The target is a START-like domain-containing protein from Bacteroidota.

Target sequence: MKEAFRLEYSLKGSVPVLWKLISTPNGLSEWFADNVQAEDSIYTFQWGRTSEQAEVVSMVQGESIRYRWLDEPEDTYFEFNIQYSELTGNVSLWVTDYAEPEDQEDAVNLWNYEIEKLMRRSGM

Starting nanobody, numbered sequentially rather than by an antibody scheme: QVQLVESGGGLVQAGGSLRLSCAASGFTSDNYVINWFRRAPGKEREFVAAIDWSKGDTFYTDSVQGRFTISRDHAKNTVSLQMNSLRPEDTAVYYCAARFVRSSDDYLYWGQGTRVTVSA

Structure prediction before any mutation:
Amino acid sequence: MKEAFRLEYSLKGSVPVLWKLISTPNGLSEWFADNVQAEDSIYTFQWGRTSEQAEVVSMVQGESIRYRWLDEPEDTYFEFNIQYSELTGNVSLWVTDYAEPEDQEDAVNLWNYEIEKLMRRSGM
Amino acid sequence: QVQLVESGGGLVQAGGSLRLSCAASGFTSDNYVINWFRRAPGKEREFVAAIDWSKGDTFYTDSVQGRFTISRDHAKNTVSLQMNSLRPEDTAVYYCAARFVRSSDDYLYWGQGTRVTVSA
């Protein structure tokens, strides 16, 4: 049974830049997938020679976006949530995902790797 | 921890066949793509074939299309590469590699490789 887990990453830079990176096909193509295209709410992500489709199932502009892999159970998703502190100027990215308990360590390592790419490629 | 062990390499004459095997362990789900890459002497490592473990979809580089067949065996947790009509230019160390279905080829778990030599 897949279970939810959540990760927090401290980032530098602006919320609008981060929002584009996590919510748009071009933004996601810079770090998350090799290529991303969208038709309506369905995003197609390509890695190597394979592709996966996800539906945007909820979005709060500039704050959060939730995707559901079409070939996964309907009660699973992955989600990006931006947290910004006006007091400190700090930007945090929260990632929620689902994995089997025995896969969670690998899933966390993959997210750490992918967010590192986001930081390097976007200057965040 | 994901581990991959290749076997089945050897010396074969041109026109012959070999079957490579990749034993996989430490996979906890079906959400992987298993690849074969090869590295010829003095050259960069290149993609040969891939199979989506869950869906069974297969992918090949152009130079091996029609000659090589990648397949999976769920019961044995193995991926095989049947190589037919071998040519001297197929001589290389062949590597089994795995990635999550939703990650780039730059985050791969690698085997140690198995040598294939095709003599004229």
């Amino acid at each position: 049974m897949k279970e939810a887990f959540r990760l927090e990453y401290s980032l530098k830079g602006s919320v609008p830049v981060l929002w584009k990176l996590i919510s748009t096909p071009n933004g996601l193509s810079e770090w998350f997938a090799d290529n991303v295209q969208a038709e309506d709410s369905i995003y197609t992500f390509q890695w190597g020679r394979t592709s996966e489709q996800a539906e945007v199932v909820s979005m709060v502009q500039g704050e959060s976006i939730r995707y559901r892999w079409l070939d996964e159970p309907e009660d699973t998703y992955f989600e990006f949530n931006i947290q910004y502190s006006e007091l400190t100027g700090n930007v945090s990215l929260w990632v929620t995902d689902y994995a089997e308990p025995e896969d969670q360590e690998d899933a966390v390592n993959l997210w750490n790797y992918e967010i590192e790419k986001l930081m390097r490629r976007s200057g965040m | 921890q994901v581990q991959l062990v290749e076997s089945g390499g050897g010396l074969v004459q041109a026109g012959g066949s070999l079957r490579l095997s990749c034993a996989a362990s430490g996979f906890t789900s079906d959400n992987y793509v298993i690849n074969w890459f090869r590295r010829a002497p003095g050259k960069e490592r290149e993609f040969v074939a891939a199979i989506d473990w869950s869906k069974g979809d297969t992918f090949y580089t152009d130079s091996v299309q029609g000659r090589f067949t990648i397949s999976r065996d769920h019961a044995k947790n193995t991926v095989s590469l049947q190589m037919n009509s071998l040519r001297p230019e197929d001589t290389a160390v062949y590597y089994c590699a795995a990635r999550f279905v939703r990650s780039s080829d730059d985050y791969l778990y690698w085997g140690q490789g198995t040598r294939v030599t095709v003599s004229a």

Every structure and binding effect described here is a computational prediction, not a measurement.

## Design 1: N31S and R99K

If N31S and R99K are tested together, the design should come out ahead of the starting nanobody in predicted binding. In CDR3, Arg99 lies against target Trp47 and hydrogen-bonds to its backbone and to target Thr50, whereas lysine only grazes Trp47. Position 31, in CDR1, is marginal before and after. The benefit may arise elsewhere: binder Val2 and Tyr109 gain hydrogen bonds to target Asp106, and binder Phe100 reaches target Ala107. This design becomes the template, the best so far and the basis for further replacements.

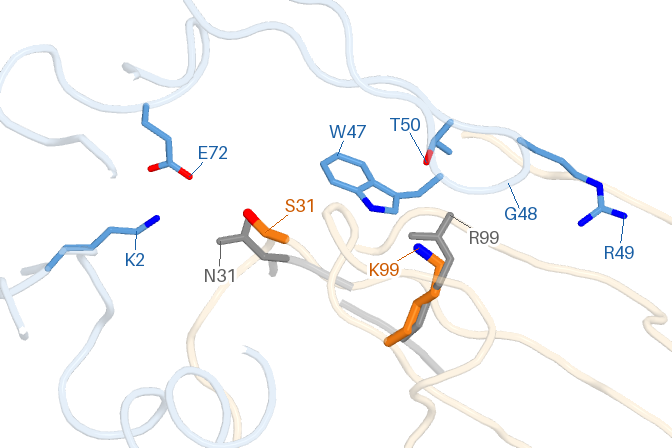
R99K and N31S near target Trp47, Thr50 and Glu72, with old side chains gray, new ones orange and target residues blue. The close-ups each come from a single predicted structure, whose polar contacts are dashed; the discussion ignores those that don't recur across predictions.

## Design 2: V101I and D106V

With V101I and D106V in CDR3, the nanobody is predicted to bind worse than the template. Isoleucine rests on target Glu52 as Val101 does. Binder Asp106, however, hydrogen-bonds to target Tyr113 and forms a salt bridge with target Lys117, while valine retains only the packing on Tyr113. Losing these polar links is a plausible cause, though neither replacement is isolated. Both are dropped.

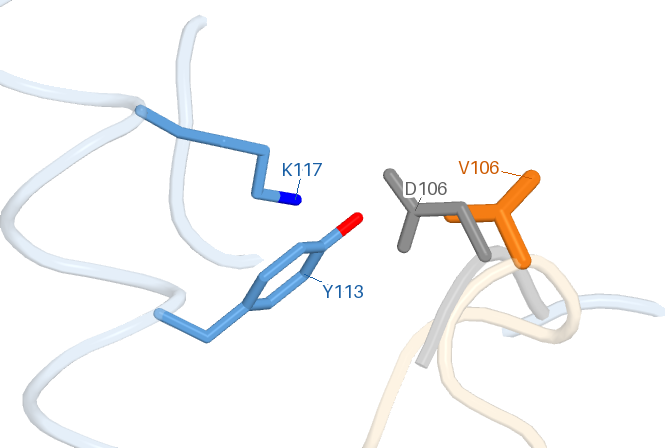
D106V beside target Tyr113 and Lys117.

## Design 3: S29D, V101N and S104V

Following S29D, V101N and S104V, predicted binding is greatly reduced, and the complex cannot be modelled reliably. In the template, CDR1 Ser29 lies near target Asp103, which could repel an aspartate. Binder Val101 rests on target Glu52, and Ser104 borders target Asp34, Glu114 and Lys117, charged surroundings that may suit valine poorly. The template stands.

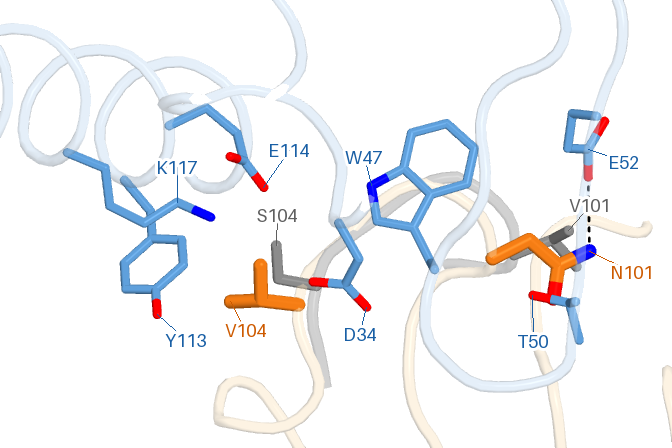
S104V and V101N among target Asp34, Glu52, Glu114 and Lys117.

## Design 4: F27H, F59L and Y107R

There is reason to expect that F27H, F59L and Y107R make binding much weaker, so none is kept. No dependable pose emerges. In the template, CDR2 Phe59 lies against target Arg49 and Thr50, CDR3 Tyr107 covers target Leu110 and Tyr113, and CDR1 Phe27 is peripheral. Removing broad aromatic surfaces from separate patches may be more than the interface can absorb.

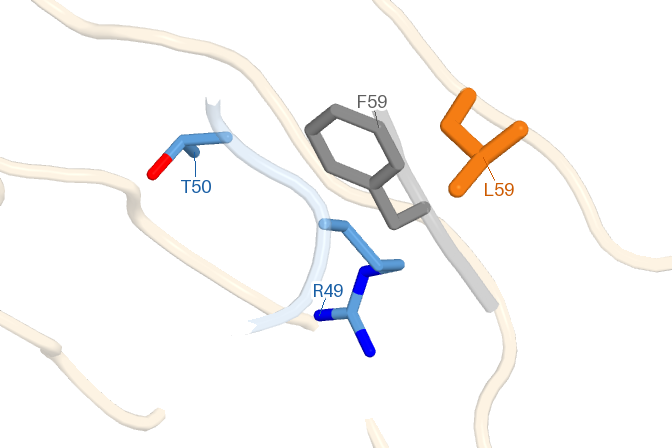
F59L beside target Arg49 and Thr50.

## Design 5: T28Y, R102Y and D106I

Introducing T28Y, R102Y and D106I sharply lowers predicted affinity and leaves the binder's placement uncertain. Arg102, in CDR3, packs against target Trp47 and Trp69 while pairing with target Glu52, Asp71 and Glu72. Tyrosine cannot supply those salt bridges, nor can Ile106 pair with target Lys117. Binder Tyr28 also adds bulk near target Glu102. Lost charge pairing probably contributes, and the template is unchanged.

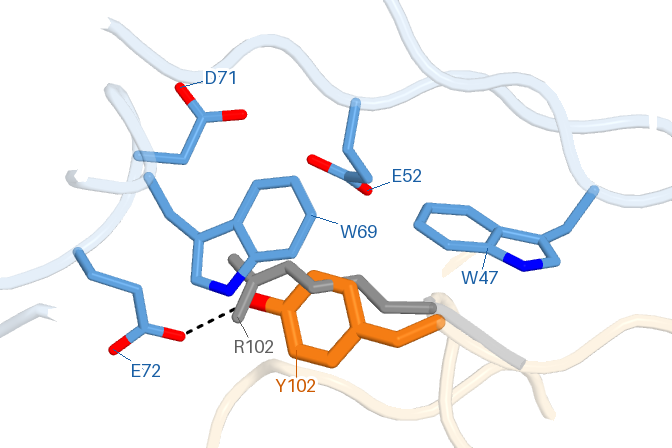
R102Y among target Trp47, Glu52, Trp69, Asp71 and Glu72.

## Design 6: K99H, F100R and Y107F

With K99H, F100R and Y107F, all in CDR3, the modelled interaction is disfavoured. His99 makes no lasting contact. Arg100 meets the same target residues as phenylalanine, Asp106, Ala107 and Leu110, but brings a charge to a partly nonpolar helix surface. Binder Phe107 keeps the ring's packing and adds target Asn109, while binder Gln1 and Val2 release target Asp106. No single cause stands out, and the replacements are discarded.

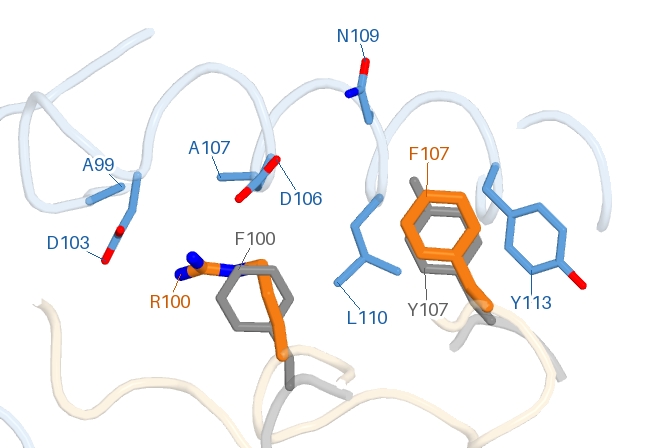
F100R and Y107F along target Asp106, Ala107, Leu110 and Tyr113.

## Design 7: V101Y

Tested alone, V101Y should come out ahead of the template in computed binding. Valine packs against target Glu52, whereas tyrosine only brushes target Lys2, Glu52, Glu72 and Leu110. The gain appears indirect, through new CDR1 hydrogen bonds: Thr28 to the backbone of target Glu102, Ser31 to target Asp103, and Tyr32 to target Asp106. V101Y joins the template.

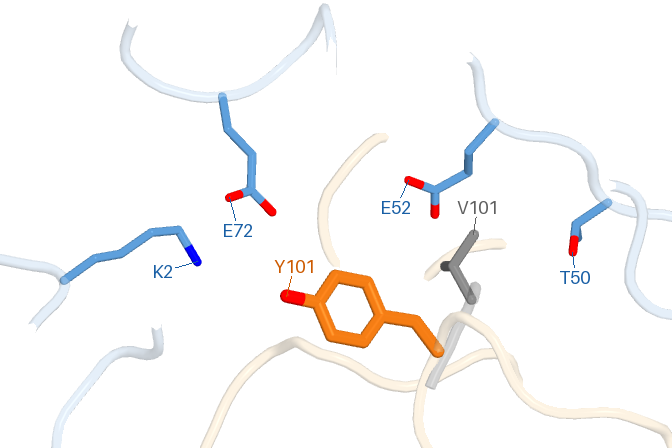
V101Y near target Lys2, Glu52 and Glu72.

## Design 8: Y107F

With Y107F in place, the nanobody is expected to bind far worse. The ring still covers target Leu110 and Tyr113 and now meets Asn109, but the hydrogen bond to the Leu110 backbone disappears, as does that between binder Ser104 and target Asp34. The hydroxyl seems to position CDR3 in a way that packing alone cannot. Tyr107 stays.

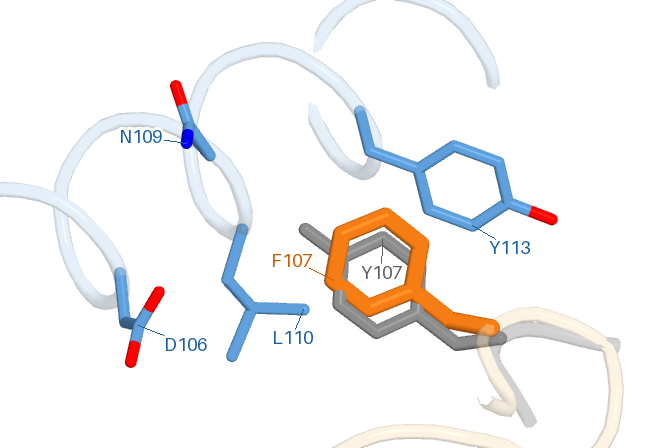
Y107F against target Asn109, Leu110 and Tyr113.

## Design 9: F100Y

Following F100Y, computed binding falls steeply. Phe100 spans target Asp103, Asp106, Ala107 and Leu110, but tyrosine keeps only Leu110. Binder Ser31 and Tyr107 also lose their hydrogen bonds to the target helix. In this template, the added hydroxyl apparently unseats the ring, and new contacts elsewhere do not compensate. The replacement is not adopted.

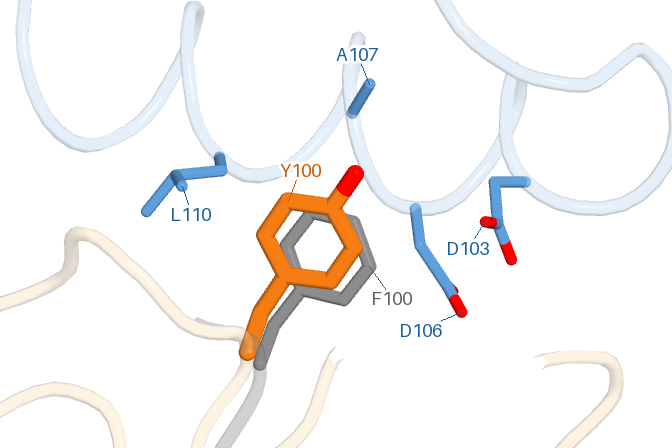
F100Y beside target Asp103, Asp106, Ala107 and Leu110.

## Design 10: F100Y, Y101P and S103A

There is reason to expect that F100Y, Y101P and S103A together weaken binding severely. Tyr100 hydrogen-bonds to target Asp106 but gives up the rest of the ring's footprint. Pro101 touches the target only lightly and may constrain the loop, while Ala103 preserves contact with target Leu110. Binder Ser29 and Ser31 both lose their bonds to target Asp103, suggesting a looser hold on the helix. The template remains.

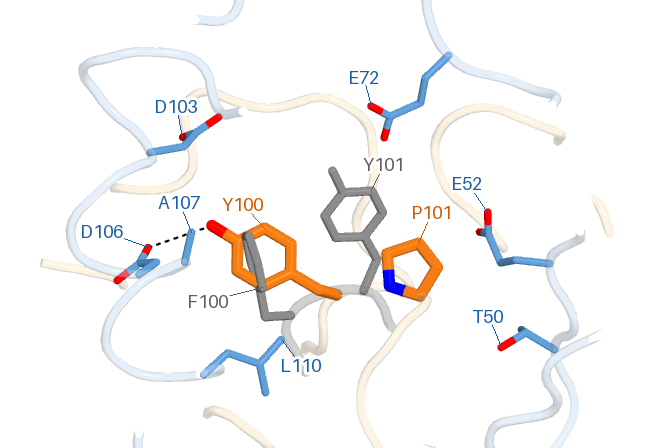
F100Y and Y101P near target Glu52, Asp106 and Leu110.

## Design 11: W53L, F100Y and Y109N

Introducing W53L, F100Y and Y109N raises predicted affinity. Here Tyr100 keeps the whole phenylalanine footprint on target Asp103, Asp106, Ala107 and Leu110. Binder Lys55 gains a hydrogen bond to the backbone of target Ser51, and Tyr101 gains one to target Glu72.

Positions 53 in CDR2 and 109 in CDR3 make no lasting target contact before or after. Since F100Y alone fares poorly, one or both companions presumably help by reshaping the loops, although the contacts do not show how. All three enter the template.

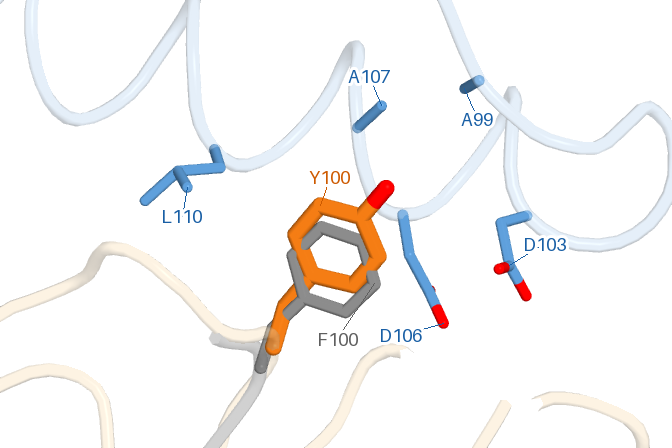
F100Y with target Asp103, Asp106, Ala107 and Leu110.

## Design 12: S103I

Under S103I, the predicted interaction is strongly disfavoured. Both side chains touch target Leu110, but their CDR3 neighbours suffer: Ser104 loses its bond to target Asp34, and binder Asp106 loses its packing on target Tyr113 and its salt bridge with Lys117. The larger, branched side chain probably displaces this stretch of loop. Ser103 is retained.

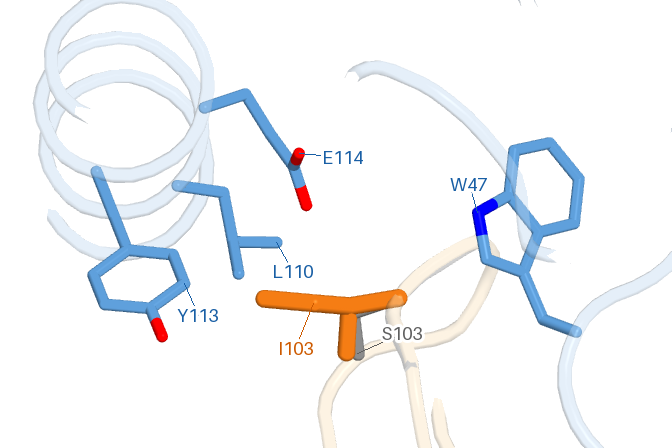
S103I among target Trp47, Leu110, Tyr113 and Glu114.

## Design 13: F59H and R102I

If F59H and R102I are tested, the design is predicted to fall far behind the template, which is kept. No trustworthy pose is found. Histidine offers target Arg49 and Thr50 a smaller, more polar ring, and isoleucine cannot reproduce the salt bridges from Arg102 to target Glu52 and Glu72. Either change could contribute.

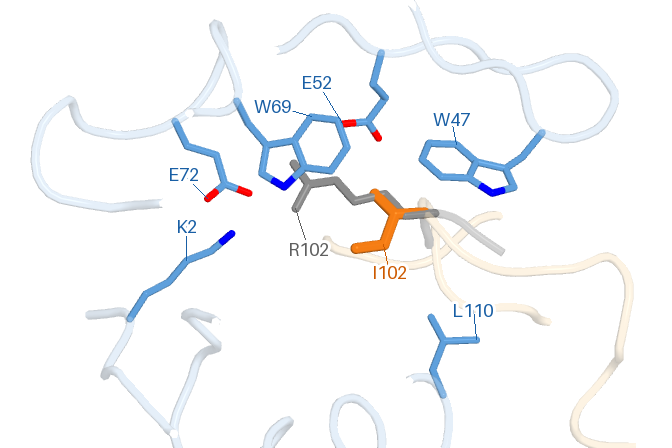
R102I laid onto the template's pose, near target Trp47, Glu52, Trp69 and Glu72.

## Design 14: S29L and Y100I

With S29L and Y100I in place, modelled binding is much worse. Leucine forfeits the hydrogen bond from Ser29 to target Asp103. Ile100 touches target Asp106 and Leu110 but misses Asp103 and Ala107, and binder Lys55 loses its salt bridge with target Asp71. Both replacements appear to thin the contact with the helix, and neither is carried forward.

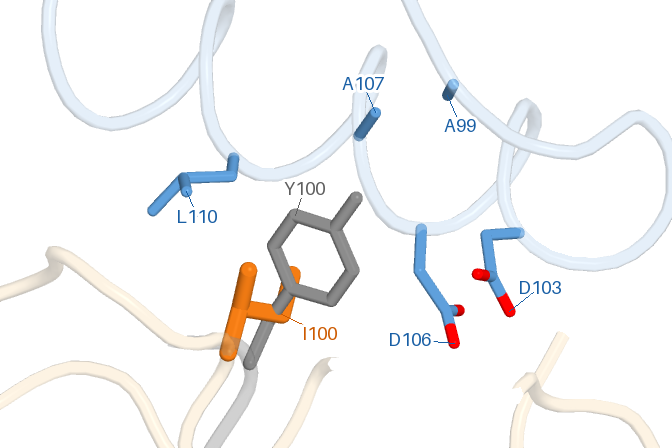
Y100I beside target Asp103, Asp106, Ala107 and Leu110.

## Design 15: R102L

Following R102L alone, predicted binding is drastically reduced, with no reliable placement of the nanobody. Leucine could in principle pack against target Trp47 and Trp69, but it lacks the reach and charge to pair with target Glu52 and Glu72. This site seems to need more than hydrophobic contact, and Arg102 stays.

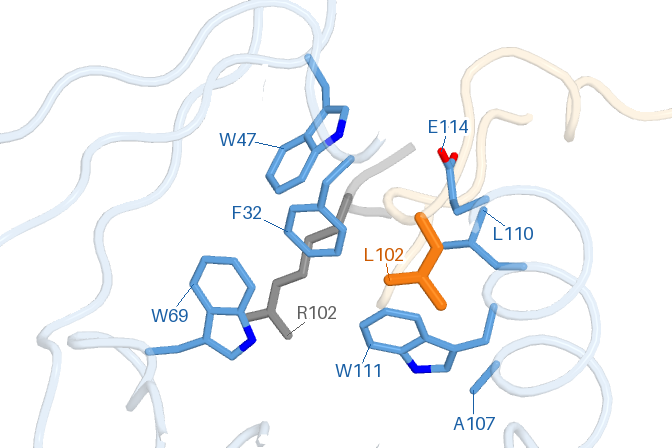
R102L laid onto the template's pose, near target Trp47, Trp69 and Leu110.

## Design 16: Y32D and K55D

There is reason to expect that Y32D and K55D make binding far weaker, and the pose is left unresolved. In the template, Tyr32 hydrogen-bonds to target Asp106, and Lys55 engages target Asp71 and the Ser51 backbone. Each replacement would set a carboxylate near another, so repulsion is a reasonable inference. Both are dropped.

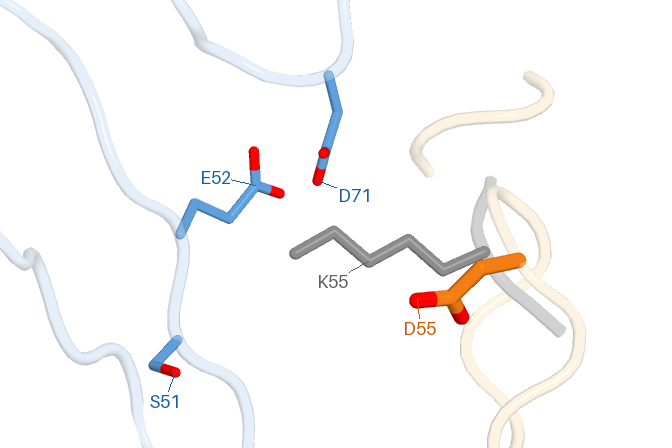
K55D laid onto the template's pose, near target Ser51, Glu52 and Asp71.

## Design 17: Y32K

Introducing Y32K keeps predicted affinity about the same. The tyrosine's hydrogen bond to target Asp106 gives way to a salt bridge, and binder Arg102 gains a backbone hydrogen bond to target Trp47. The ring thus seems dispensable when another partner for the carboxylate takes its place. With no clear gain, the template keeps Tyr32.

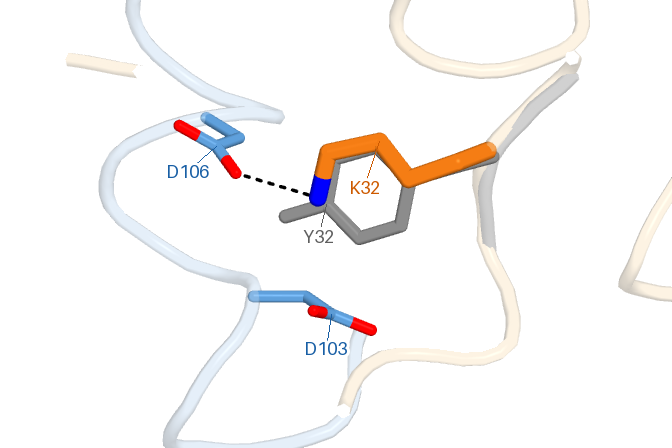
Y32K beside target Asp103 and Asp106.

## What the target asks of a binder

The best overall is design 11, which carries N31S, W53L, R99K, F100Y, V101Y and Y109N and is predicted to bind far better than the starting nanobody.

Final sequence: QVQLVESGGGLVQAGGSLRLSCAASGFTSDSYVINWFRRAPGKEREFVAAIDLSKGDTFYTDSVQGRFTISRDHAKNTVSLQMNSLRPEDTAVYYCAAKYYRSSDDYLNWGQGTRVTVSA

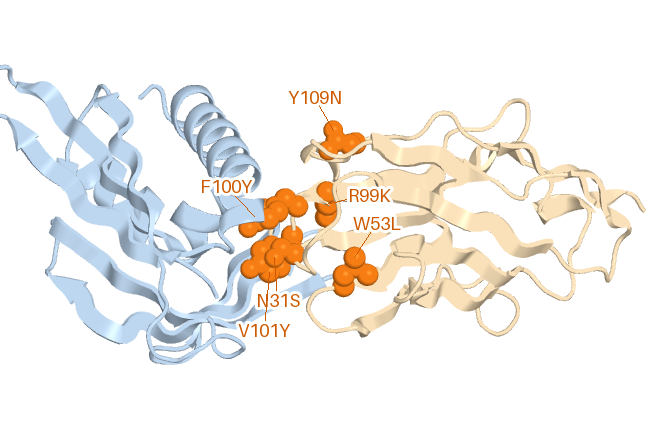
The final complex, with the target pale blue, the binder pale orange and side chains that differ from the start as orange spheres.

The predictions favour an interface centred on CDR3. Arg102 suits a site that combines tryptophans with acidic residues, and Tyr107 uses both ring and hydroxyl around target Leu110 and Tyr113. Position 100 does best with an aromatic ring spread along the target helix, with the choice of phenylalanine or tyrosine depending on binder residues outside the interface. Tyrosine is preferred to valine at 101, and serine to the bulkier isoleucine at 103.

Around this core, the favoured designs offer CDR1 hydrogen-bond donors at 29, 31 and 32 to target Asp103 and Asp106, with tyrosine or lysine serving at 32. They also keep binder Lys55 by target Asp71, Phe59 on target Arg49 and Thr50, and binder Asp106 by target Lys117, although the evidence for these comes only from combined replacements.

The predictions argue against uncharged residues at 102, loss of the hydroxyl at 107, added bulk at 103, and new carboxylates facing the target's acidic patches.